The target is the ATP-dependent Clp protease adapter protein ClpS from Kocuria.

Target sequence: MSTSAAPAPVLAPGVLVSAAPAESPTVAREDQAATAMNVPWNVVVWDDPVNLMSYVVYVFRAHFGYSDAKARTLMLEVHHSGRSIVFTGSLEEAEAHVSSLHGYGLWATYEKAGEN

Starting binder sequence: QSRRERYEEELREVLRKLIKLKKKDTIAYFAGGGDEDDPNAFTERDFARWFRLFVRYHELRRLLAALAQ

The predicted pose of the binder on its target:
Amino acid sequence: MSTSAAPAPVLAPGVLVSAAPAESPTVAREDQAATAMNVPWNVVVWDDPVNLMSYVVYVFRAHFGYSDAKARTLMLEVHHSGRSIVFTGSLEEAEAHVSSLHGYGLWATYEKAGEN
Amino acid sequence: QSRRERYEEELREVLRKLIKLKKKDTIAYFAGGGDEDDPNAFTERDFARWFRLFVRYHELRRLLAALAQ
């Protein structure tokens, strides 16, 4: 729990392929007819060759505050399926979570829900 | 031997050690909650070694990225 254990581990595939430099839509208030509003963003953690299962569980508990059971379930999804959606929320939240997860040395990305 | 070459060499060694330690981190061990009887079990000492190597691994990657500009 040393939060300033600064040399936050960052994986090589941690190059975030995101729309980070994407152009901001200037008019976000006007919705298209009450559909597609609040399309959530998924934070995805990917399997990698160096992270221990117990460390991944620790990160999910420490960062997200998840229960041991939930953290273990998500970690097992990463292990068995290669990836897991560990959080869903706004773009700002997803960006912040991915940044923090990179600080823990996990391979993480974000993507719009319902996209591959 | 340049600084970049020394970092790359150390990175390869650290990664090799991490992969070796990761091989002990099996589903059977994890599901059993820290096995008591297996001499190949992943121990607290193994975790401490893993963590030190893990931190160094990421530090080396950052140093190499900085050298590449």

Every structure and binding outcome here comes from computation rather than experiment.

## Round 1: position 51

In the modelled complex, the p.Phe51Lys variant binds more favorably than the starting design. Phe51, in the binder's second helix, only grazes target Tyr55, and the lysine just brushes target Val10 and Leu11. The gain probably comes from the accompanying shift in pose: in the first helix, binder Ile27 leaves target Met53 and His79, while Thr26 and Tyr29 settle against Met53 and Tyr29 also reaches Met75. This variant becomes the working design.

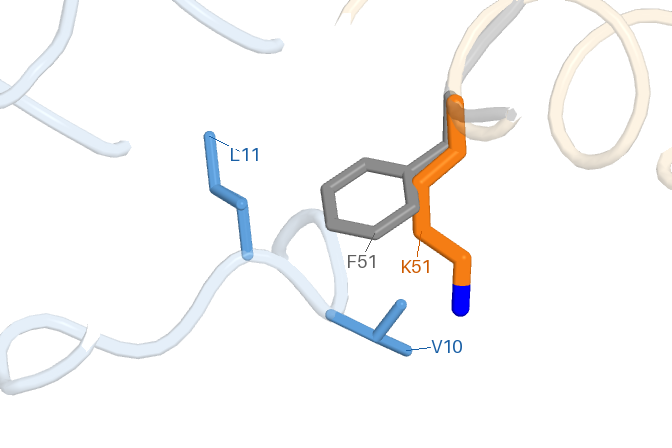
The p.Phe51Lys swap near target Val10 and Leu11, with the old binder laid onto the new pose, the old side chain gray, the new one orange and target residues blue. In every panel, a dashed line is a polar contact in that particular model; only those that persist from model to model count as bonds in the text.

## Round 2: positions 25 and 26

p.Asp25Trp/p.Thr26Met may leave the binder far less potent than the working design, by prediction. Both sit in the first helix. Tryptophan spreads over target Leu52, Met53 and Ser54 and hydrogen-bonds to the serine, but gives up the aspartate's bond to the Met53 backbone. Methionine touches Met53 as threonine did. The pose moves and binder Tyr29 loses Met53 and Met75, perhaps because of the added bulk. Neither swap is kept.

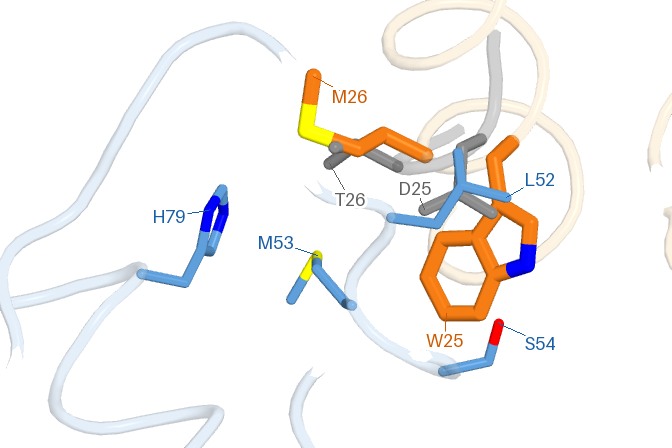
The p.Asp25Trp/p.Thr26Met swaps with target Leu52, Met53, Ser54 and His79.

## Round 3: positions 54 and 58

p.Phe54His/p.His58Phe is predicted to make binding stronger. In the second helix, Phe54 lies against target Leu11, Val50, Asn51 and Tyr55; histidine keeps Tyr55 and hydrogen-bonds to Asn51, offering that amide a polar partner. At 58, phenylalanine retains target Gly105 and trades Val17 for Pro9 and Val50, nonpolar neighbors that should suit it. The pose also shifts, and I cannot divide the credit. Both swaps enter the working design.

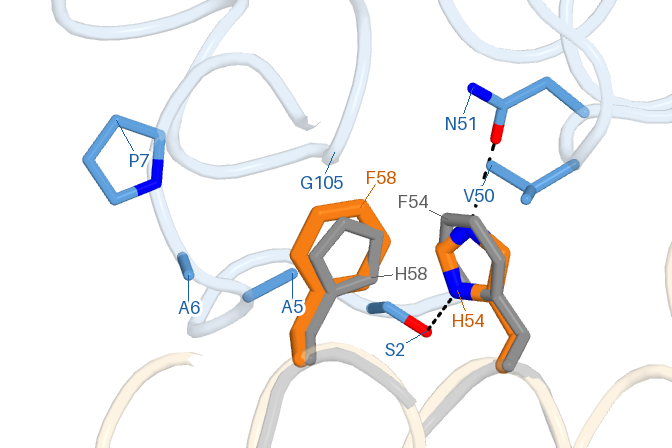
The p.Phe54His/p.His58Phe swaps near target Val50, Asn51 and Gly105, with the old binder laid onto the new pose.

## Round 4: positions 54 and 61

p.His54Asn/p.Arg61Trp is likely a large setback for predicted binding. Asparagine is polar too, but it loses the histidine's hydrogen bond to target Asn51 and its contact with Tyr55, only skimming Val50 and Asn51 in a shifted pose. Farther along the second helix, Arg61 just reaches target Ala8 and Pro9, and tryptophan finds no lasting partner. I suspect the missing histidine, although the swaps are not separated. Both are dropped.

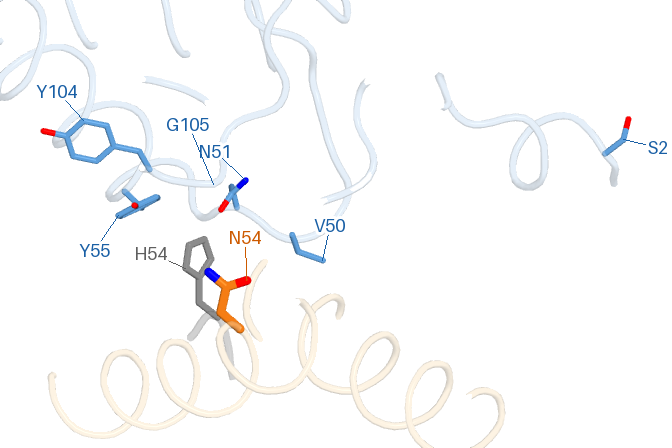
The p.His54Asn swap with target Val50, Asn51, Tyr55, Tyr104 and Gly105.

## Round 5: positions 22 and 29

With p.Lys22Arg/p.Tyr29Phe in its first helix, the binder is expected to be poorer than the working design. Arginine preserves the lysine's salt bridge to target Asp47 and hydrogen bond to the Asp48 backbone, but loses the bond to the Asn51 backbone. Phe29 keeps target Met53, Met75 and Leu76 and adds Arg72, while binder Asp25 gains a bond to Ser54. Possibly the flat guanidinium fits this target loop less well than a compact amino group. The pair is set aside.

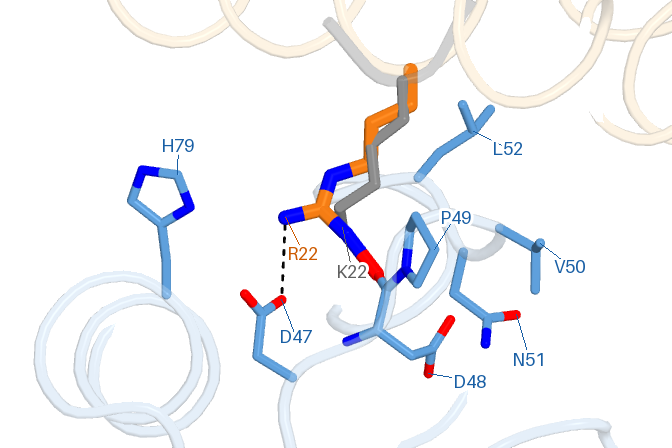
The p.Lys22Arg swap beside the target loop from Asp47 to Leu52.

## Round 6: positions 19 and 61

With p.Ile19Thr/p.Arg61Leu, the modelled binder appears to hold the target about as tightly. In the first helix, threonine makes only a glancing contact with target Pro49 where isoleucine rested against it, and binder Leu15 now meets that proline. Leu61 gives up the arginine's faint contacts with target Ala8 and Pro9. Both positions look peripheral, and the working design stays as it is.

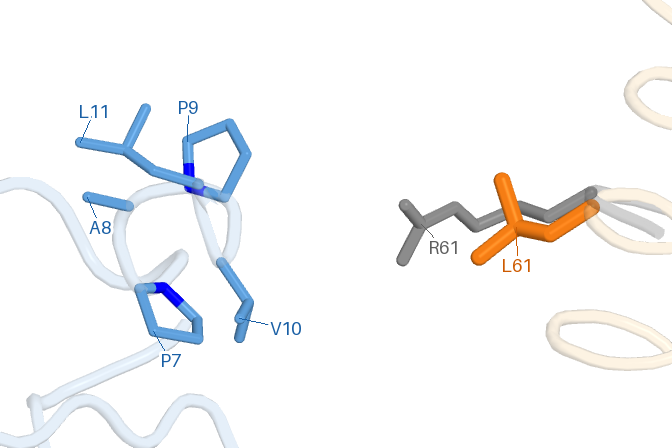
The p.Arg61Leu swap near target residues Pro7 to Leu11.

## Round 7: positions 25 and 33

In the computed complex, p.Asp25Glu/p.Gly33Ile binds more favorably than the working design. Glutamate keeps the contact with target Leu52 and the hydrogen bond to the Met53 backbone, lies against Met53, and bonds to both the backbone and side chain of Ser54. Its extra methylene plausibly brings the carboxylate within better reach. Binder position 33, in a loop, has no steady target contact as either residue, so the contacts point to Glu25 without excluding an indirect effect of Ile33. Both are carried forward.

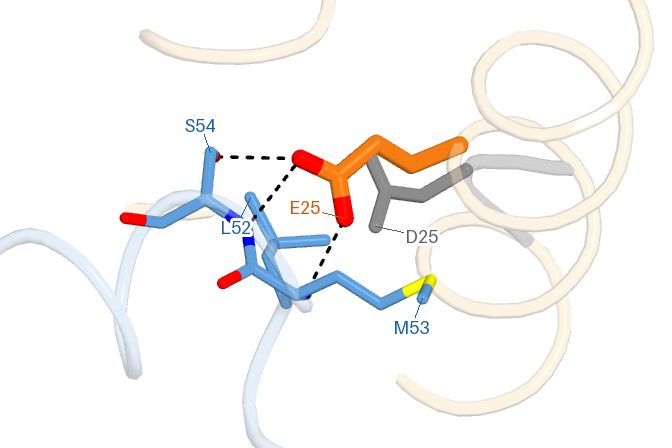
The p.Asp25Glu swap with target Leu52, Met53 and Ser54.

## Round 8: positions 50 and 57

p.Trp50Lys/p.Tyr57Phe may render the binder much less potent, going by the prediction. In the second helix, Trp50 hydrogen-bonds to the backbone of target Val50 and rests against Leu52 and Tyr55, while Tyr57 covers Val50. The variant cannot be placed reliably, so there are no new contacts to read. A flexible, charged lysine seems a poor substitute for a broad indole, but the hydroxyl at 57 is gone too. Neither swap is retained.

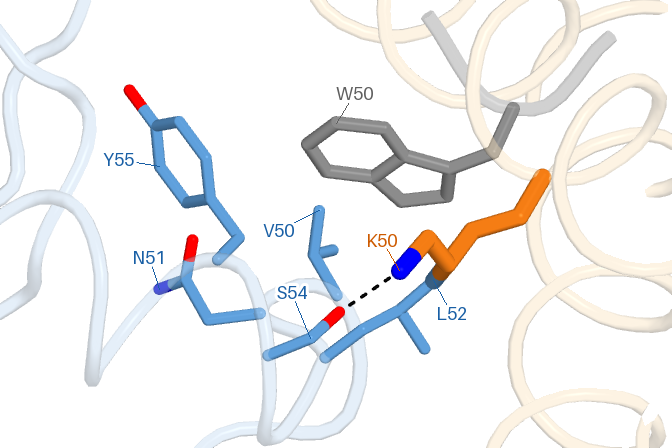
The p.Trp50Lys swap with target Val50, Asn51, Leu52, Ser54 and Tyr55.

## Round 9: positions 18 and 25

p.Leu18Ile/p.Glu25Leu makes predicted binding much weaker, and the binder has no convincing position on the target. Leu18, in the first helix, normally touches target Val50, and isoleucine branches closer to the backbone, which could alter that fit. Leucine at 25 cannot supply the glutamate's hydrogen bonds to target Met53 and Ser54. That seems the greater chemical loss, though either could contribute. The working design is unchanged.

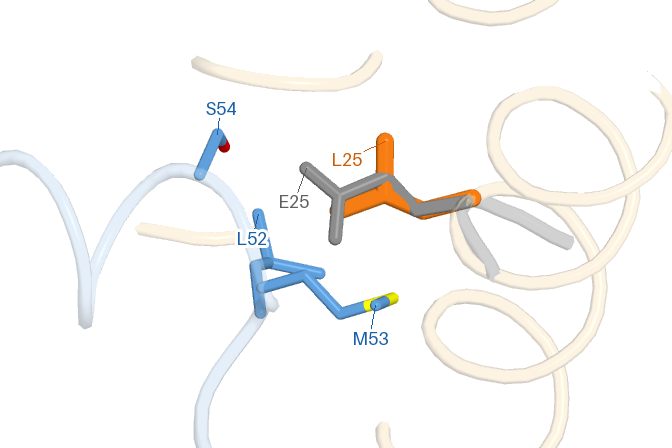
The p.Glu25Leu swap near target Leu52, Met53 and Ser54, with the variant laid onto the earlier design's pose.

## Round 10: positions 15 and 21

p.Leu15Ala/p.Leu21Ile is likely a wash for predicted binding. In the first helix, Leu15 only brushes target Pro49 and Val50, and alanine loses even that. Position 21 grazes target Leu52 as either leucine or isoleucine. Such light contacts apparently contribute little, and the swaps are not adopted.

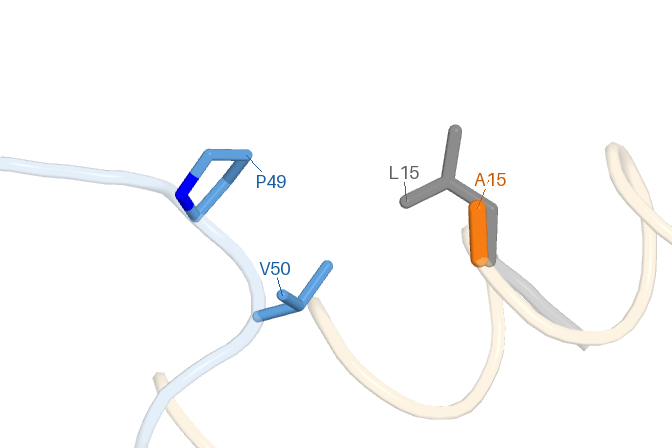
The p.Leu15Ala swap near target Pro49 and Val50.

## Round 11: positions 50 and 57

With p.Trp50Met/p.Tyr57Phe, the binder is expected to be far poorer than the working design, and its placement is uncertain. Methionine is hydrophobic, but lacks the tryptophan's ring surface for target Leu52 and Tyr55 and its NH for the Val50 backbone. This fits a need for the indole. However, round 8 also carries p.Tyr57Phe, so the missing hydroxyl could contribute to both results. The pair is discarded.

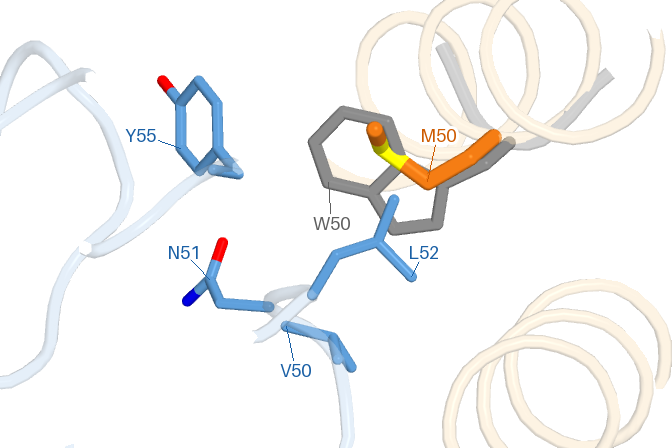
The p.Trp50Met swap near target Val50, Asn51, Leu52 and Tyr55, with the variant laid onto the earlier design's pose.

## Round 12: positions 18 and 30

With p.Leu18Phe/p.Phe30Leu, the binder appears to grip the target less tightly in the model. Phe18 still contacts target Val50. Phe30, in the first helix, spans target Met53, Leu76, His79 and His80, whereas leucine reaches only Met53. Binder Lys22 also loses its salt bridge to Asp47, perhaps disturbed by the larger ring a helical turn away. Either loss could matter, and neither swap is kept.

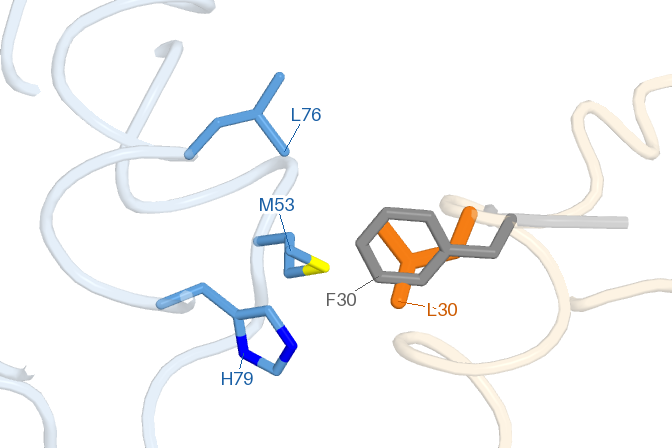
The p.Phe30Leu swap near target Met53, Leu76 and His79, with the old binder laid onto the new pose.

## Round 13: position 19

In the modelled complex, p.Ile19Thr alone binds about as favorably as the working design. Threonine exchanges the isoleucine's nonpolar contact with target Pro49 for a hydrogen bond to that residue's backbone. The trade seems even, in keeping with round 6, and Ile19 stays.

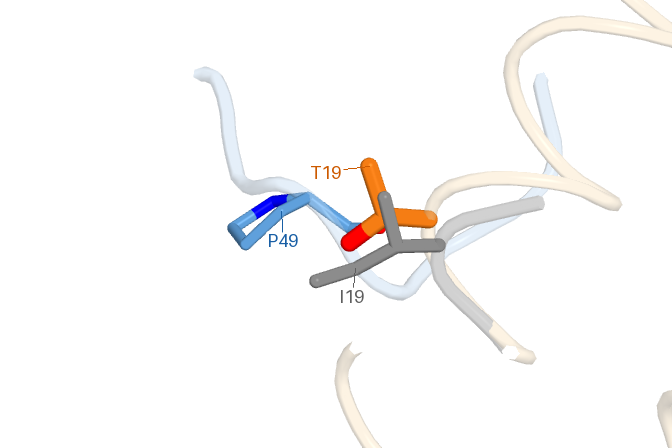
The p.Ile19Thr swap beside target Pro49.

## Round 14: positions 29 and 30

p.Tyr29Val/p.Phe30His may leave the binder about equally potent, as computed. Valine keeps target Met53 but loses the tyrosine's contacts with Met75 and Leu76, and histidine holds none of the phenylalanine's partners steadily. The contacts do not explain why this costs so little. It does suggest that the rings are dispensable, and that round 12 may owe more to Phe18 than to Leu30. The working design stands.

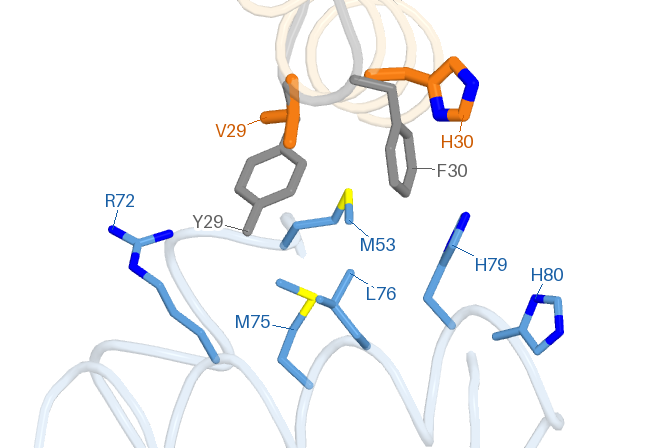
The p.Tyr29Val/p.Phe30His swaps with target Met53, Arg72, Met75, Leu76, His79 and His80.

## Round 15: position 61

p.Arg61Met makes no appreciable difference to predicted binding. Arginine skims target Pro9 and Val10, and methionine has no persistent contact. Target Val50 loses binder Tyr57 and gains Lys22. With leucine also tolerated at 61, the drop in round 4 looks more like the work of Asn54, though tryptophan is never tested alone. Arg61 remains.

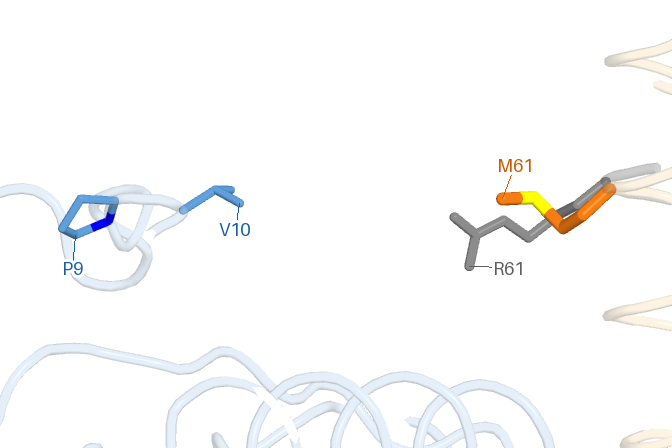
The p.Arg61Met swap near target Pro9 and Val10.

## Round 16: positions 18 and 25

p.Leu18Val/p.Glu25Phe is likely a setback for computed binding. Valine still touches target Val50. Phenylalanine covers target Leu52, Met53 and Ser54 but makes none of the glutamate's hydrogen bonds, and binder Tyr29 slips off Met75. Covering this stretch seems not to replace bonding to its backbone, though the smaller residue at 18 may share the blame. Both swaps are left behind.

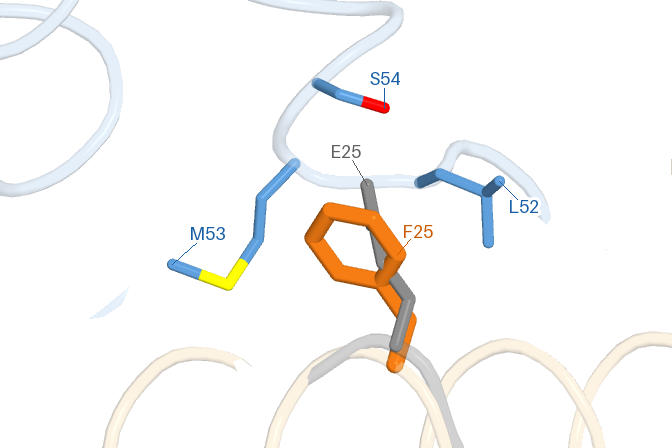
The p.Glu25Phe swap with target Leu52, Met53 and Ser54.

## Round 17: positions 22 and 57

With p.Lys22Leu/p.Tyr57Arg, the binder is predicted to be poorer than the working design. Leucine lies against target Pro49, Asn51 and Leu52, but cannot form the lysine's salt bridge to Asp47 or its bonds to the Asp48 and Asn51 backbone. Arg57 only brushes Val50, Asn51 and Gly105, where tyrosine sat against Val50, and binder His54 loses its bond to Asn51. Together these polar losses probably explain the decline. Neither swap is adopted.

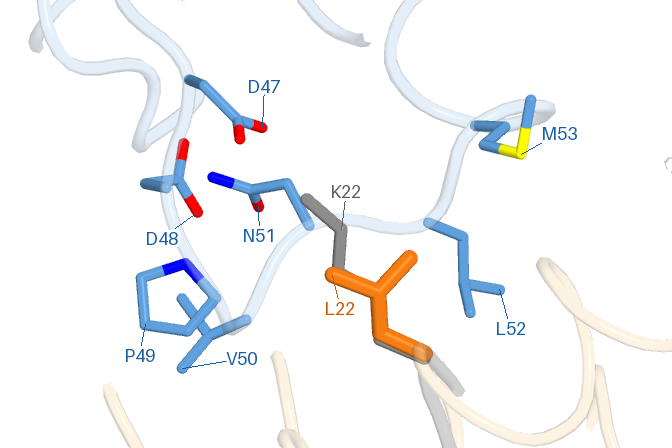
The p.Lys22Leu swap beside target residues Asp47 to Met53.

## Round 18: positions 25 and 30

With p.Glu25Arg/p.Phe30Trp, the binder appears to hold the target far less tightly in the model, and no dependable pose emerges. Arginine puts a positive hydrogen-bond donor where glutamate accepts bonds from target Met53 and Ser54. Tryptophan adds bulk where Phe30 meets target Met53, Leu76, His79 and His80. The charge reversal is my main suspect, but crowding is possible too. The pair is dropped.

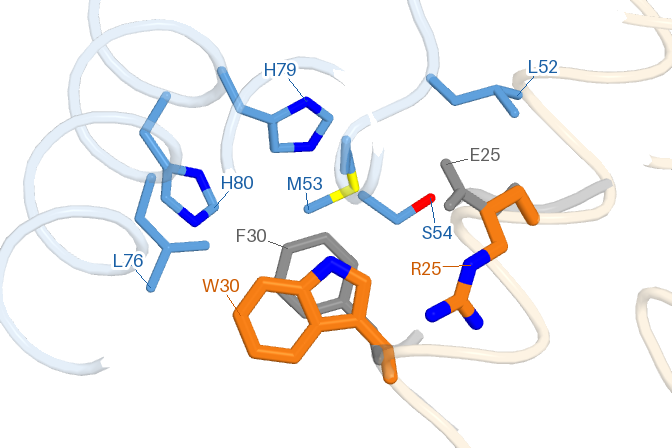
The p.Glu25Arg/p.Phe30Trp swaps with target Leu52, Met53, Ser54, Leu76, His79 and His80.

## What the target wants

The best design overall comes from round 7 and carries p.Asp25Glu/p.Gly33Ile/p.Phe51Lys/p.Phe54His/p.His58Phe. It is predicted to bind far better than the start, with a confidently modelled interface.

Final binder sequence: QSRRERYEEELREVLRKLIKLKKKETIAYFAGIGDEDDPNAFTERDFARWKRLHVRYFELRRLLAALAQ

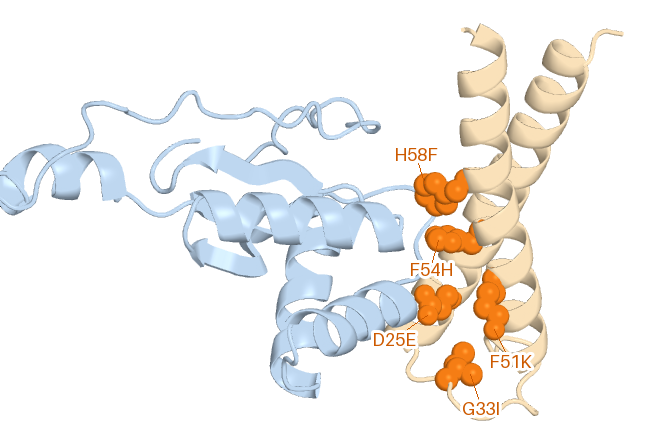
The whole final complex, with the target pale blue, the binder pale orange and side chains that differ from the start as orange spheres.

The predictions favor a binder that meets the target stretch from Asp47 to Tyr55 with well-placed polar groups. On the binder, that means lysine at 22 for Asp47 and the neighboring backbone, a carboxylate at 25, preferably glutamate, for Met53 and Ser54, tryptophan at 50 for the Val50 backbone, and histidine at 54 for Asn51. Around these, they favor nonpolar contacts: binder Leu18 and Tyr57 on target Val50, Phe42 and Phe47 (both unvaried) on Leu52, and Phe58 on Gly105. Lysine is preferred to phenylalanine at 51, apparently through the overall pose.

Binder positions 15, 19, 21 and 61 look permissive, and the rings at 29 and 30 seem less necessary than their contacts suggest. The predictions argue against hydrophobic or positive residues at 25, replacing Lys22 or His54, and changing Trp50 and Tyr57 together. Most of these preferences rest on paired swaps, so the role of each single residue remains an inference.